Researcher: The target is translation elongation factor EF1B beta/delta subunit guanine nucleotide exchange domain-containing protein.

Target sequence: RATLMTRLPSAKSRYVLPATPPATPNDASDEEDIDLFGSDDEAESAEVARIKEKRLAEYAAKKSKKPALIAKSSILLDVKPWDDETDMSKLEECVRSVSMDGLLWGQSKLVPVGYGIKKLQIGCVVEDDKVGTDMLEEAITAFEEYVQSVDVAAFNKI

Starting minibinder: SREEEMRFYLDSLRILKARYFKKMKKLKRAAKNGDMKEYYKLKEQLARLKARHKRTMNRLEALN

Backbone model:
Amino acid sequence: RATLMTRLPSAKSRYVLPATPPATPNDASDEEDIDLFGSDDEAESAEVARIKEKRLAEYAAKKSKKPALIAKSSILLDVKPWDDETDMSKLEECVRSVSMDGLLWGQSKLVPVGYGIKKLQIGCVVEDDKVGTDMLEEAITAFEEYVQSVDVAAFNKI
Amino acid sequence: SREEEMRFYLDSLRILKARYFKKMKKLKRAAKNGDMKEYYKLKEQLARLKARHKRTMNRLEALN
């Protein structure tokens, strides 16, 4: 006979922790690696040095004047329901109701995962400085009636 | 396959337990802080998680 071990005890559940979030340190270095070596050794170099400094300043100003290329990423999310009876139209409605600055939802489809269950595969574009996958996962899994889990199926910088 | 379906529901139980424990901690904080609106909201959410855990257990048992 099955014991009550798989039930939710009232207070002292032993939990299998979700997989530890990847603790990858953010080691993206700044992309301000401009070649700084003065190229050549030139004799009348006071004038050339001034020209090089002026060009470096113009380059830096031009870099800052270019329309800020807002770093964006294309994310494909897999959103799994609890079972085959979950209303997938309502689940998608919930997911699309998640709104935050820098988030734009794209196209979606239902993908069979077997045994009568389908997952919602939905794309979005995010501004990297404003929206992270952890924010999306937290907001989506908050729909506890519909969402079992969220996984990142694809992540591409644009 | 039956094994893949059982694993899916075992994952569901694991997730439900983790969410239940997390919410129980929030419930205890709300009670300690006297935030009764948050307390009753959390109690309702815990009841829903418990009901889903039971339904998931029943589905898993039916596969056995």

All structures and binding effects here are model predictions, not experimental findings.

What happens with binder substitutions I to V at position 15, R to V at 19, R to Y at 52 and R to A at 59?

Modeller: Predicted affinity falls sharply, and no reliable binding arrangement emerges. Originally, binder R19 hydrogen-bonds to the target backbone, while R52 and R59 form salt bridges with target E145, D83, D84 and E85. Removing these arginines probably suits the acidic surface poorly.

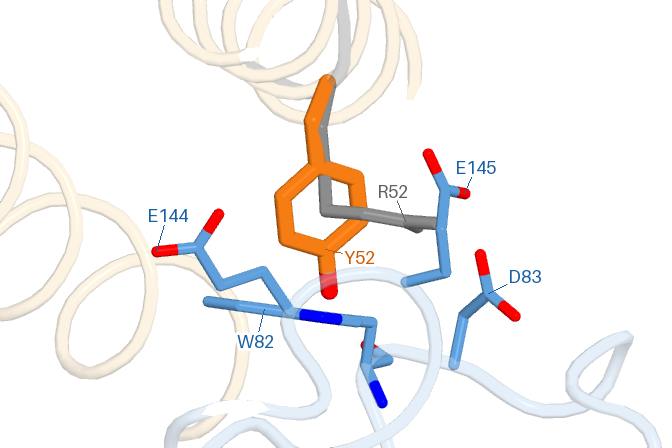
R to Y at 52, overlaid on the earlier pose near target W82 and E145, with the old side chain gray, the new orange and target residues blue. Throughout, dashed lines are the polar contacts of just the one model drawn; the text counts only contacts that most of the models share.

Researcher: From the start again, what about E to L at 5, A to V at 18, R to L at 19 and Q to N at 45?

Modeller: This is computed to be strongly unfavorable. The binder sits differently, and its L19 cannot replace arginine's hydrogen bonds to the backbone of target T141, V147 and Q148. That loss plausibly outweighs new contacts with target I117 and E144.

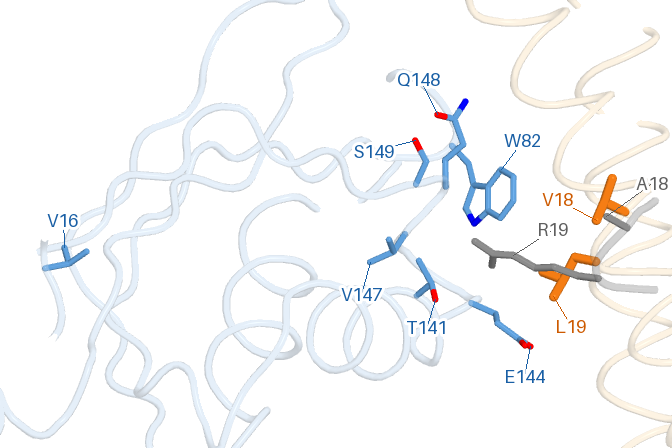
R to L at 19 and A to V at 18, with target W82, T141, V147 and Q148.

Researcher: And E to R at 5, F to L at 8, R to L at 14 and K to G at 17?

Modeller: Predicted affinity falls steeply, leaving the binder's placement uncertain. Its F8 originally rests against target W82, Y115, I117 and Q148. Leucine may fill that space poorly, and glycine may weaken the helix.

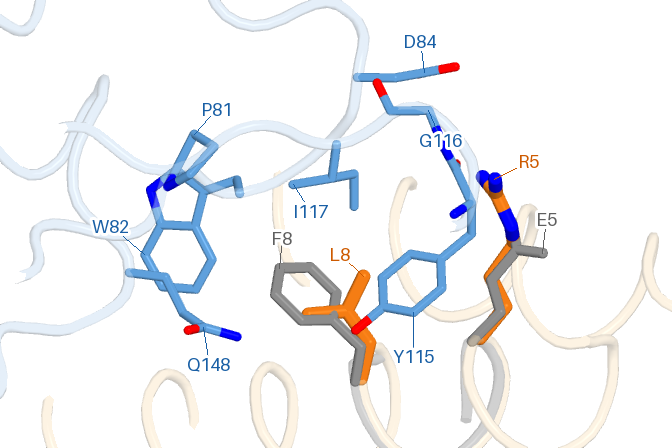
F to L at 8 and E to R at 5, overlaid on the earlier pose near target W82 and Y115.

Researcher: What about F to R at 8, Y to H at 9, A to R at 18 and H to S at 53?

Modeller: The computed effect is very unfavorable, with no dependable complex. Arginine at binder position 8 would bring charge into largely hydrophobic surroundings, a possible cause.

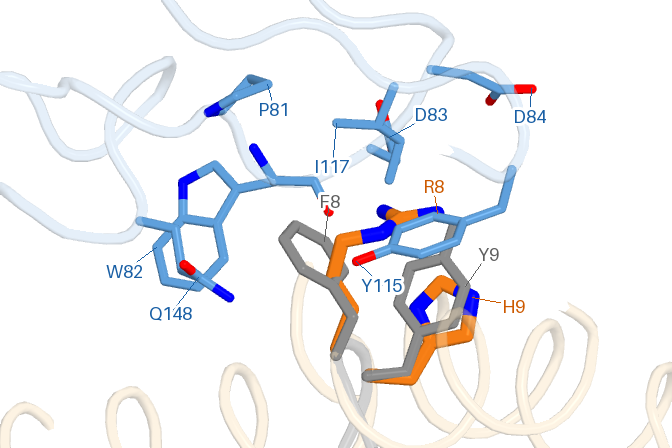
F to R at 8 and Y to H at 9, overlaid on the earlier pose near target W82 and D83.

Researcher: And F to M at 8, I to L at 15, F to I at 21 and H to V at 53?

Modeller: Again predicted affinity falls greatly. Flexible methionine may be a poor replacement for the ring beside target W82, but without a trustworthy arrangement, contacts cannot settle the cause.

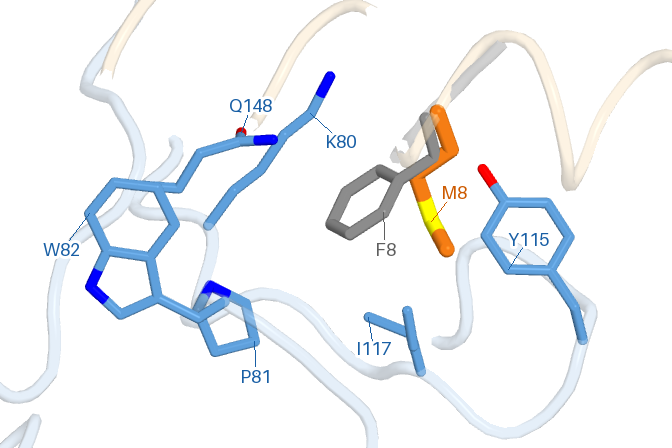
F to M at 8, overlaid on the earlier pose near target W82 and I117.

Researcher: How about F to W at 8, L to M at 46, R to K at 59 and N to Q at 64?

Modeller: Predicted affinity rises, making this the current lead. Binder W8 lies against target K80, P81, V113 and I117, hydrogen-bonds to the P81 backbone, and bonds through its own backbone to Q148. Binder S12 gains a hydrogen bond to the target W82 backbone, while K59 retains salt bridges with target D84 and E85. Tryptophan's larger ring and NH donor plausibly help, though no substitution is isolated.

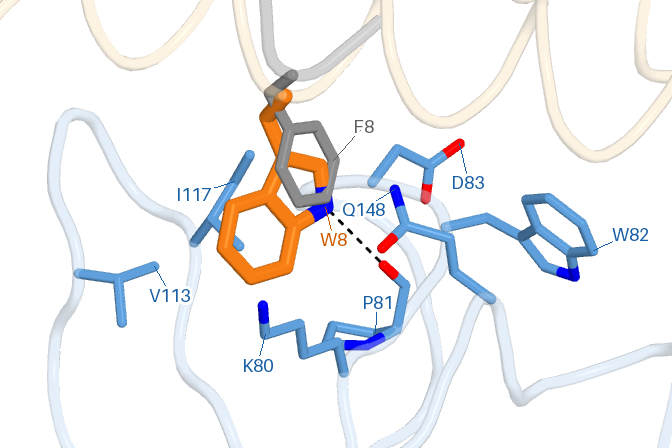
F to W at 8, with target K80, P81, V113 and I117.

Researcher: On that lead, what about W to H at 8, I to V at 15, and K to A at both 17 and 25?

Modeller: Predicted affinity is essentially unchanged, so the lead stays. Binder H8 loses contact with target V113 but hydrogen-bonds to the backbones of P81 and W82, suggesting that a smaller, polar ring can serve. Binder V15 still touches target W82.

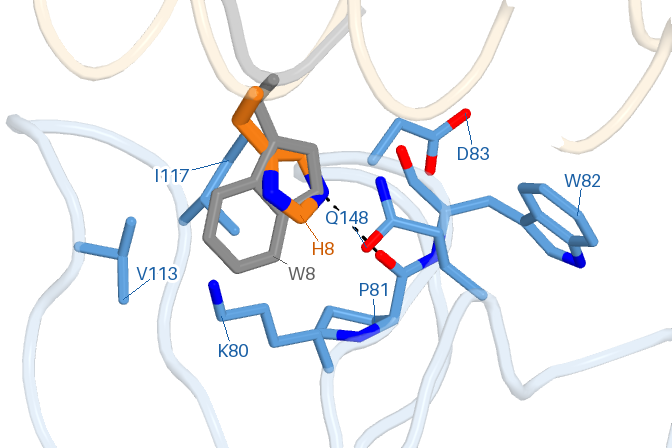
W to H at 8, with target P81, W82 and I117.

Researcher: And W to V at 8, S to Y at 12, I to N at 15 and K to Y at 59?

Modeller: These are computed to be highly unfavorable, and the binder has no clear placement. It gives up the ring at 8 and the charge at 59, while tyrosine may crowd serine's space beside target W82 and Q148.

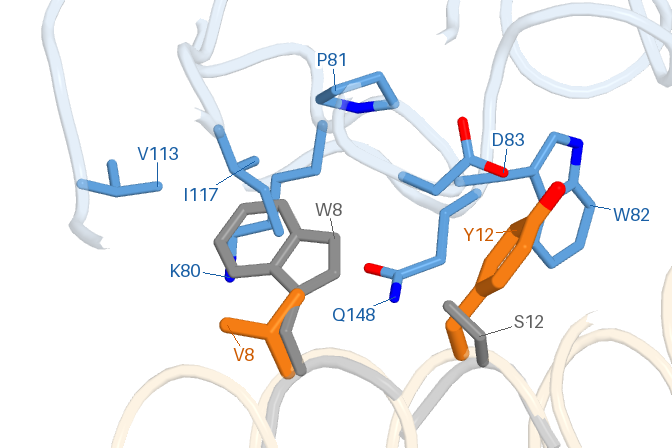
W to V at 8 and S to Y at 12, overlaid on the earlier pose near target W82 and Q148.

Researcher: What of S to H at 1, Y to F at 9, S to N at 12 and L to I at 16?

Modeller: Predicted affinity falls. The new residues keep similar contacts, but the binder shifts. Its W8 trades hydrogen bonds with target P81 and Q148 for one with W82, and its R19 loses target T141, so the cost may be indirect.

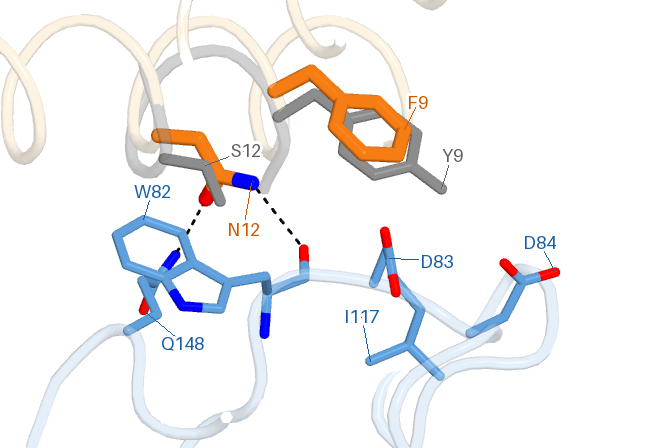
S to N at 12 and Y to F at 9, with target W82, D83 and Q148.

Researcher: And E to M at 5, Y to N at 9, D to E at 11 and L to Q at 16?

Modeller: The combination is computed to be unfavorable. Binder M5 gains contacts, but N9 only grazes target D83, where tyrosine rests in the lead. Binder Q16 also puts a polar group against target W82, which may prefer leucine.

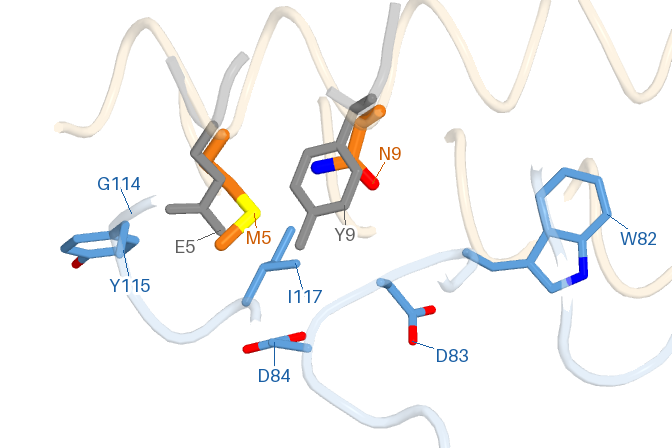
E to M at 5 and Y to N at 9, with target D83, Y115 and I117.

Researcher: What about S to R at 1, I to V at 15, and R to Y at both 19 and 48?

Modeller: There is a large fall in predicted affinity. Binder Y19 still touches target W82 but lacks arginine's hydrogen bonds to the backbone. Binder Y48 contacts target E145 without the former salt bridge. Aromatic bulk seems a poor replacement for these charged donors.

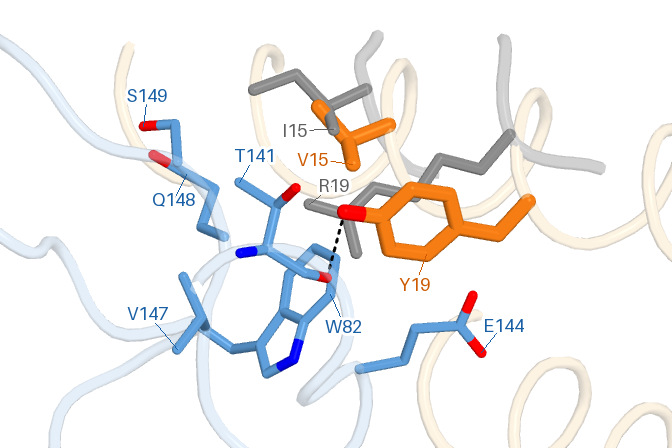
R to Y at 19 and I to V at 15, with target W82, T141 and E144.

Researcher: And Y to L at 9, D to Y at 11, R to K at 52 and K to E at 59?

Modeller: This design is computed to be strongly unfavorable. Binder K52 keeps target W82 but loses the salt bridge and hydrogen bond to E145, and binder L9 loses target D83. At 59, glutamate faces target D83 and E85, probably turning attraction into repulsion.

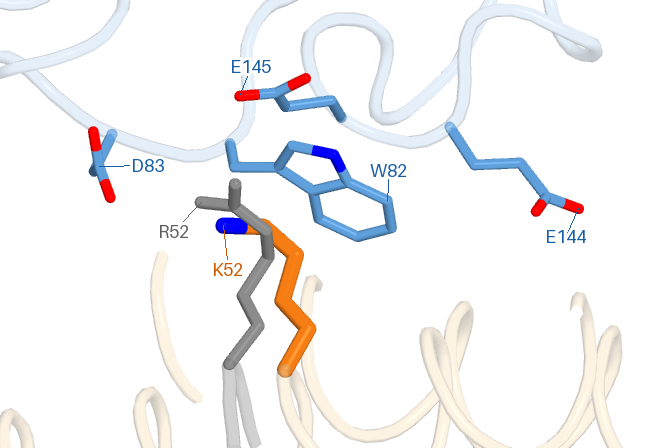
R to K at 52, with target W82 and E145.

Researcher: How about D to N at 11, R to H at 19, R to E at 52 and K to H at 59?

Modeller: Predicted affinity falls heavily, with no credible arrangement. Mostly neutral histidines and a negative glutamate replace positive residues, likely mismatching the target's acidic loops.

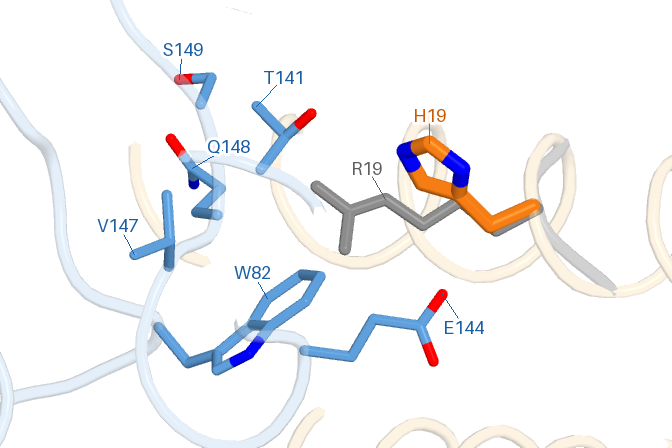
R to H at 19, overlaid on the earlier pose near target W82, T141 and Q148.

Researcher: And E to L at 4, E to A at 5, K to V at 17 and K to D at 54?

Modeller: This is computed to be favorable and becomes the current lead. Binder L4 settles against target V113, which glutamate only brushes. Binder A5 keeps contact with target Y115, now joined by binder R2 and L63, although R19 loses its bond to target V147. Positions 17 and 54 make no lasting contact. A better hydrophobic match may explain the combined gain.

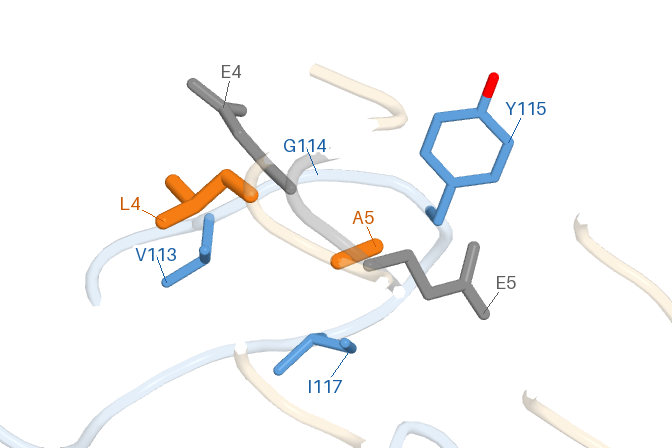
E to A at 5 and E to L at 4, with target V113 and Y115.

Researcher: From this lead, what about L to R at 4, S to V at 12, I to L at 15 and R to F at 19?

Modeller: Predicted affinity falls sharply. Binder V12 and F19 cannot make their predecessors' side-chain hydrogen bonds, and R4 scarcely reaches target V113. Binder W8 also loses its hydrogen bonds, and K23 its salt bridge with target E144, suggesting widespread disruption.

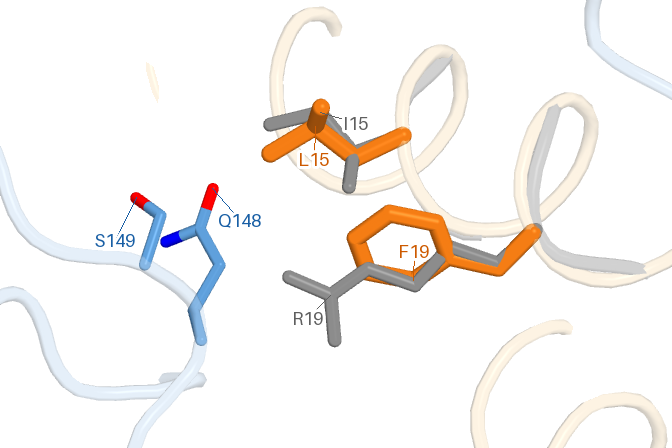
R to F at 19 and I to L at 15 near target Q148 and S149, with the old binder overlaid on the new pose.

Researcher: And R to M at 2, L to M at 4, I to P at 15 and L to I at 16?

Modeller: The computed result is very unfavorable. Binder P15 loses target W82, and binder S12 loses its hydrogen bonds to target W82 and Q148. Proline lacks a backbone NH and may distort this stretch of helix.

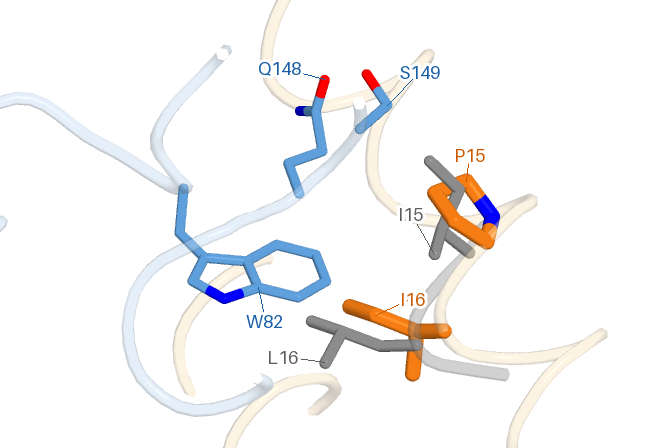
I to P at 15 and L to I at 16, with target W82 and Q148.

Researcher: What of W to F at 8, D to N at 11, S to Q at 12 and F to H at 21?

Modeller: Predicted affinity falls a long way. Binder F8 lacks tryptophan's hydrogen bonds. Q12 retains serine's, but binder I15 and R19 lose contact with target W82, perhaps because the longer glutamine displaces the helix.

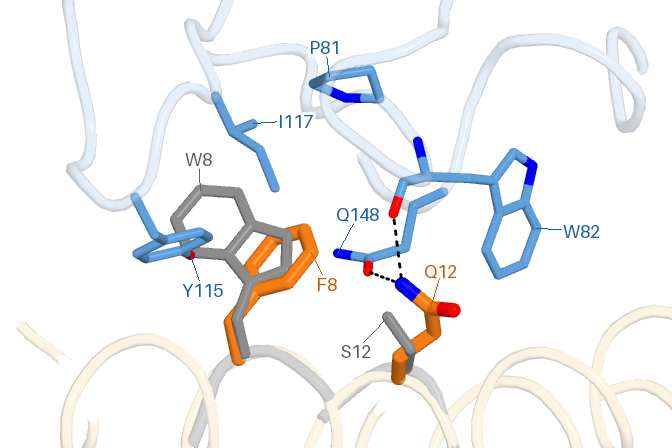
W to F at 8 and S to Q at 12 near target W82 and Q148, with the old binder overlaid on the new pose.

Researcher: And W to F at 8, Y to F at 9, I to R at 15 and L to F at 16?

Modeller: Together they are computed to be highly unfavorable. Hydrogen bonds disappear between binder position 8 and target P81, position 9 and target D84, and R19 and target Q148. The larger residues at 15 and 16 may fit awkwardly around target W82.

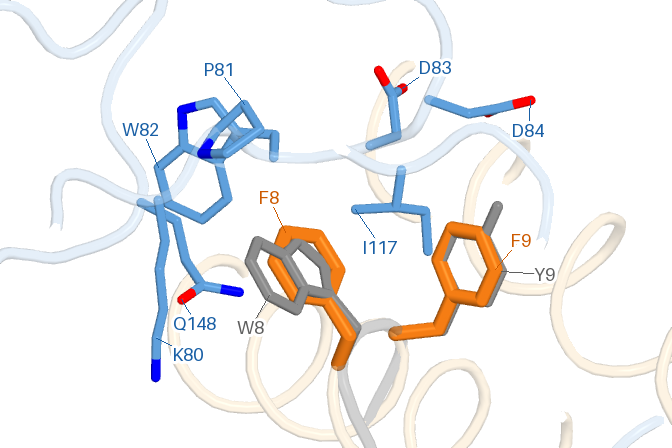
W to F at 8 and Y to F at 9 near target P81 and D84, with the old binder overlaid on the new pose.

Researcher: What about W to F at 8, L to E at 10, A to I at 18 and D to K at 54?

Modeller: Predicted affinity holds roughly steady, and the lead stays. Binder F8 loses the hydrogen bond to target P81 but nestles against K80, P81, W82 and I117, while binder R19 regains target V147. Phenylalanine therefore seems tolerable, suggesting that the accompanying substitutions contribute to the previous two falls.

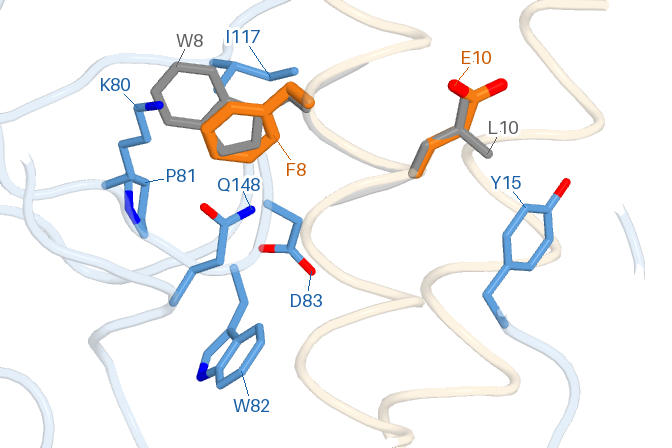
W to F at 8 and L to E at 10 near target Y15, P81 and W82, with the old binder overlaid on the new pose.

Researcher: Which design is best overall?

Modeller: The predictions favor the current lead, combining the sixth design's W8, M46, K59 and Q64 with the fourteenth's L4, A5, V17 and D54.

Final sequence: SRELAMRWYLDSLRILVARYFKKMKKLKRAAKNGDMKEYYKLKEQMARLKARHDRTMNKLEALQ

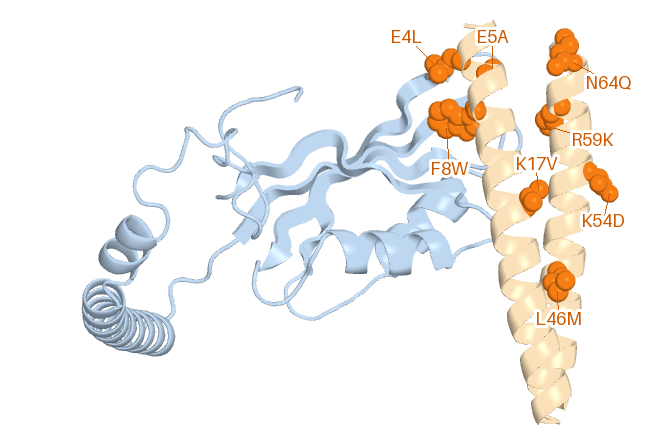
The whole final complex, with the target pale blue, the binder pale orange and side chains that differ from the start as orange spheres.

Researcher: What does this target want from a binder?

Modeller: The predictions favor a helix fitted around target W82 and Q148, flanked by positive charges. Because substitutions come in groups, individual preferences are inferences.

On the binder, position 8 suits an aromatic ring: tryptophan, with histidine or phenylalanine tolerated in some backgrounds. Y9 and small S12 supply hydrogen bonds, while aliphatic I15 and L16 cover target W82. Nonpolar residues at 4 and 5 suit target V113 and Y115. Arginine is favored at 19 for bonding to the target backbone and at 52 for target E145, with lysine or arginine at 59 facing target D84 and E85.

The predictions argue against replacing binder R19 or R52, removing the ring at 8, enlarging 12, placing proline at 15, or pointing negative charge at the target's acidic loops.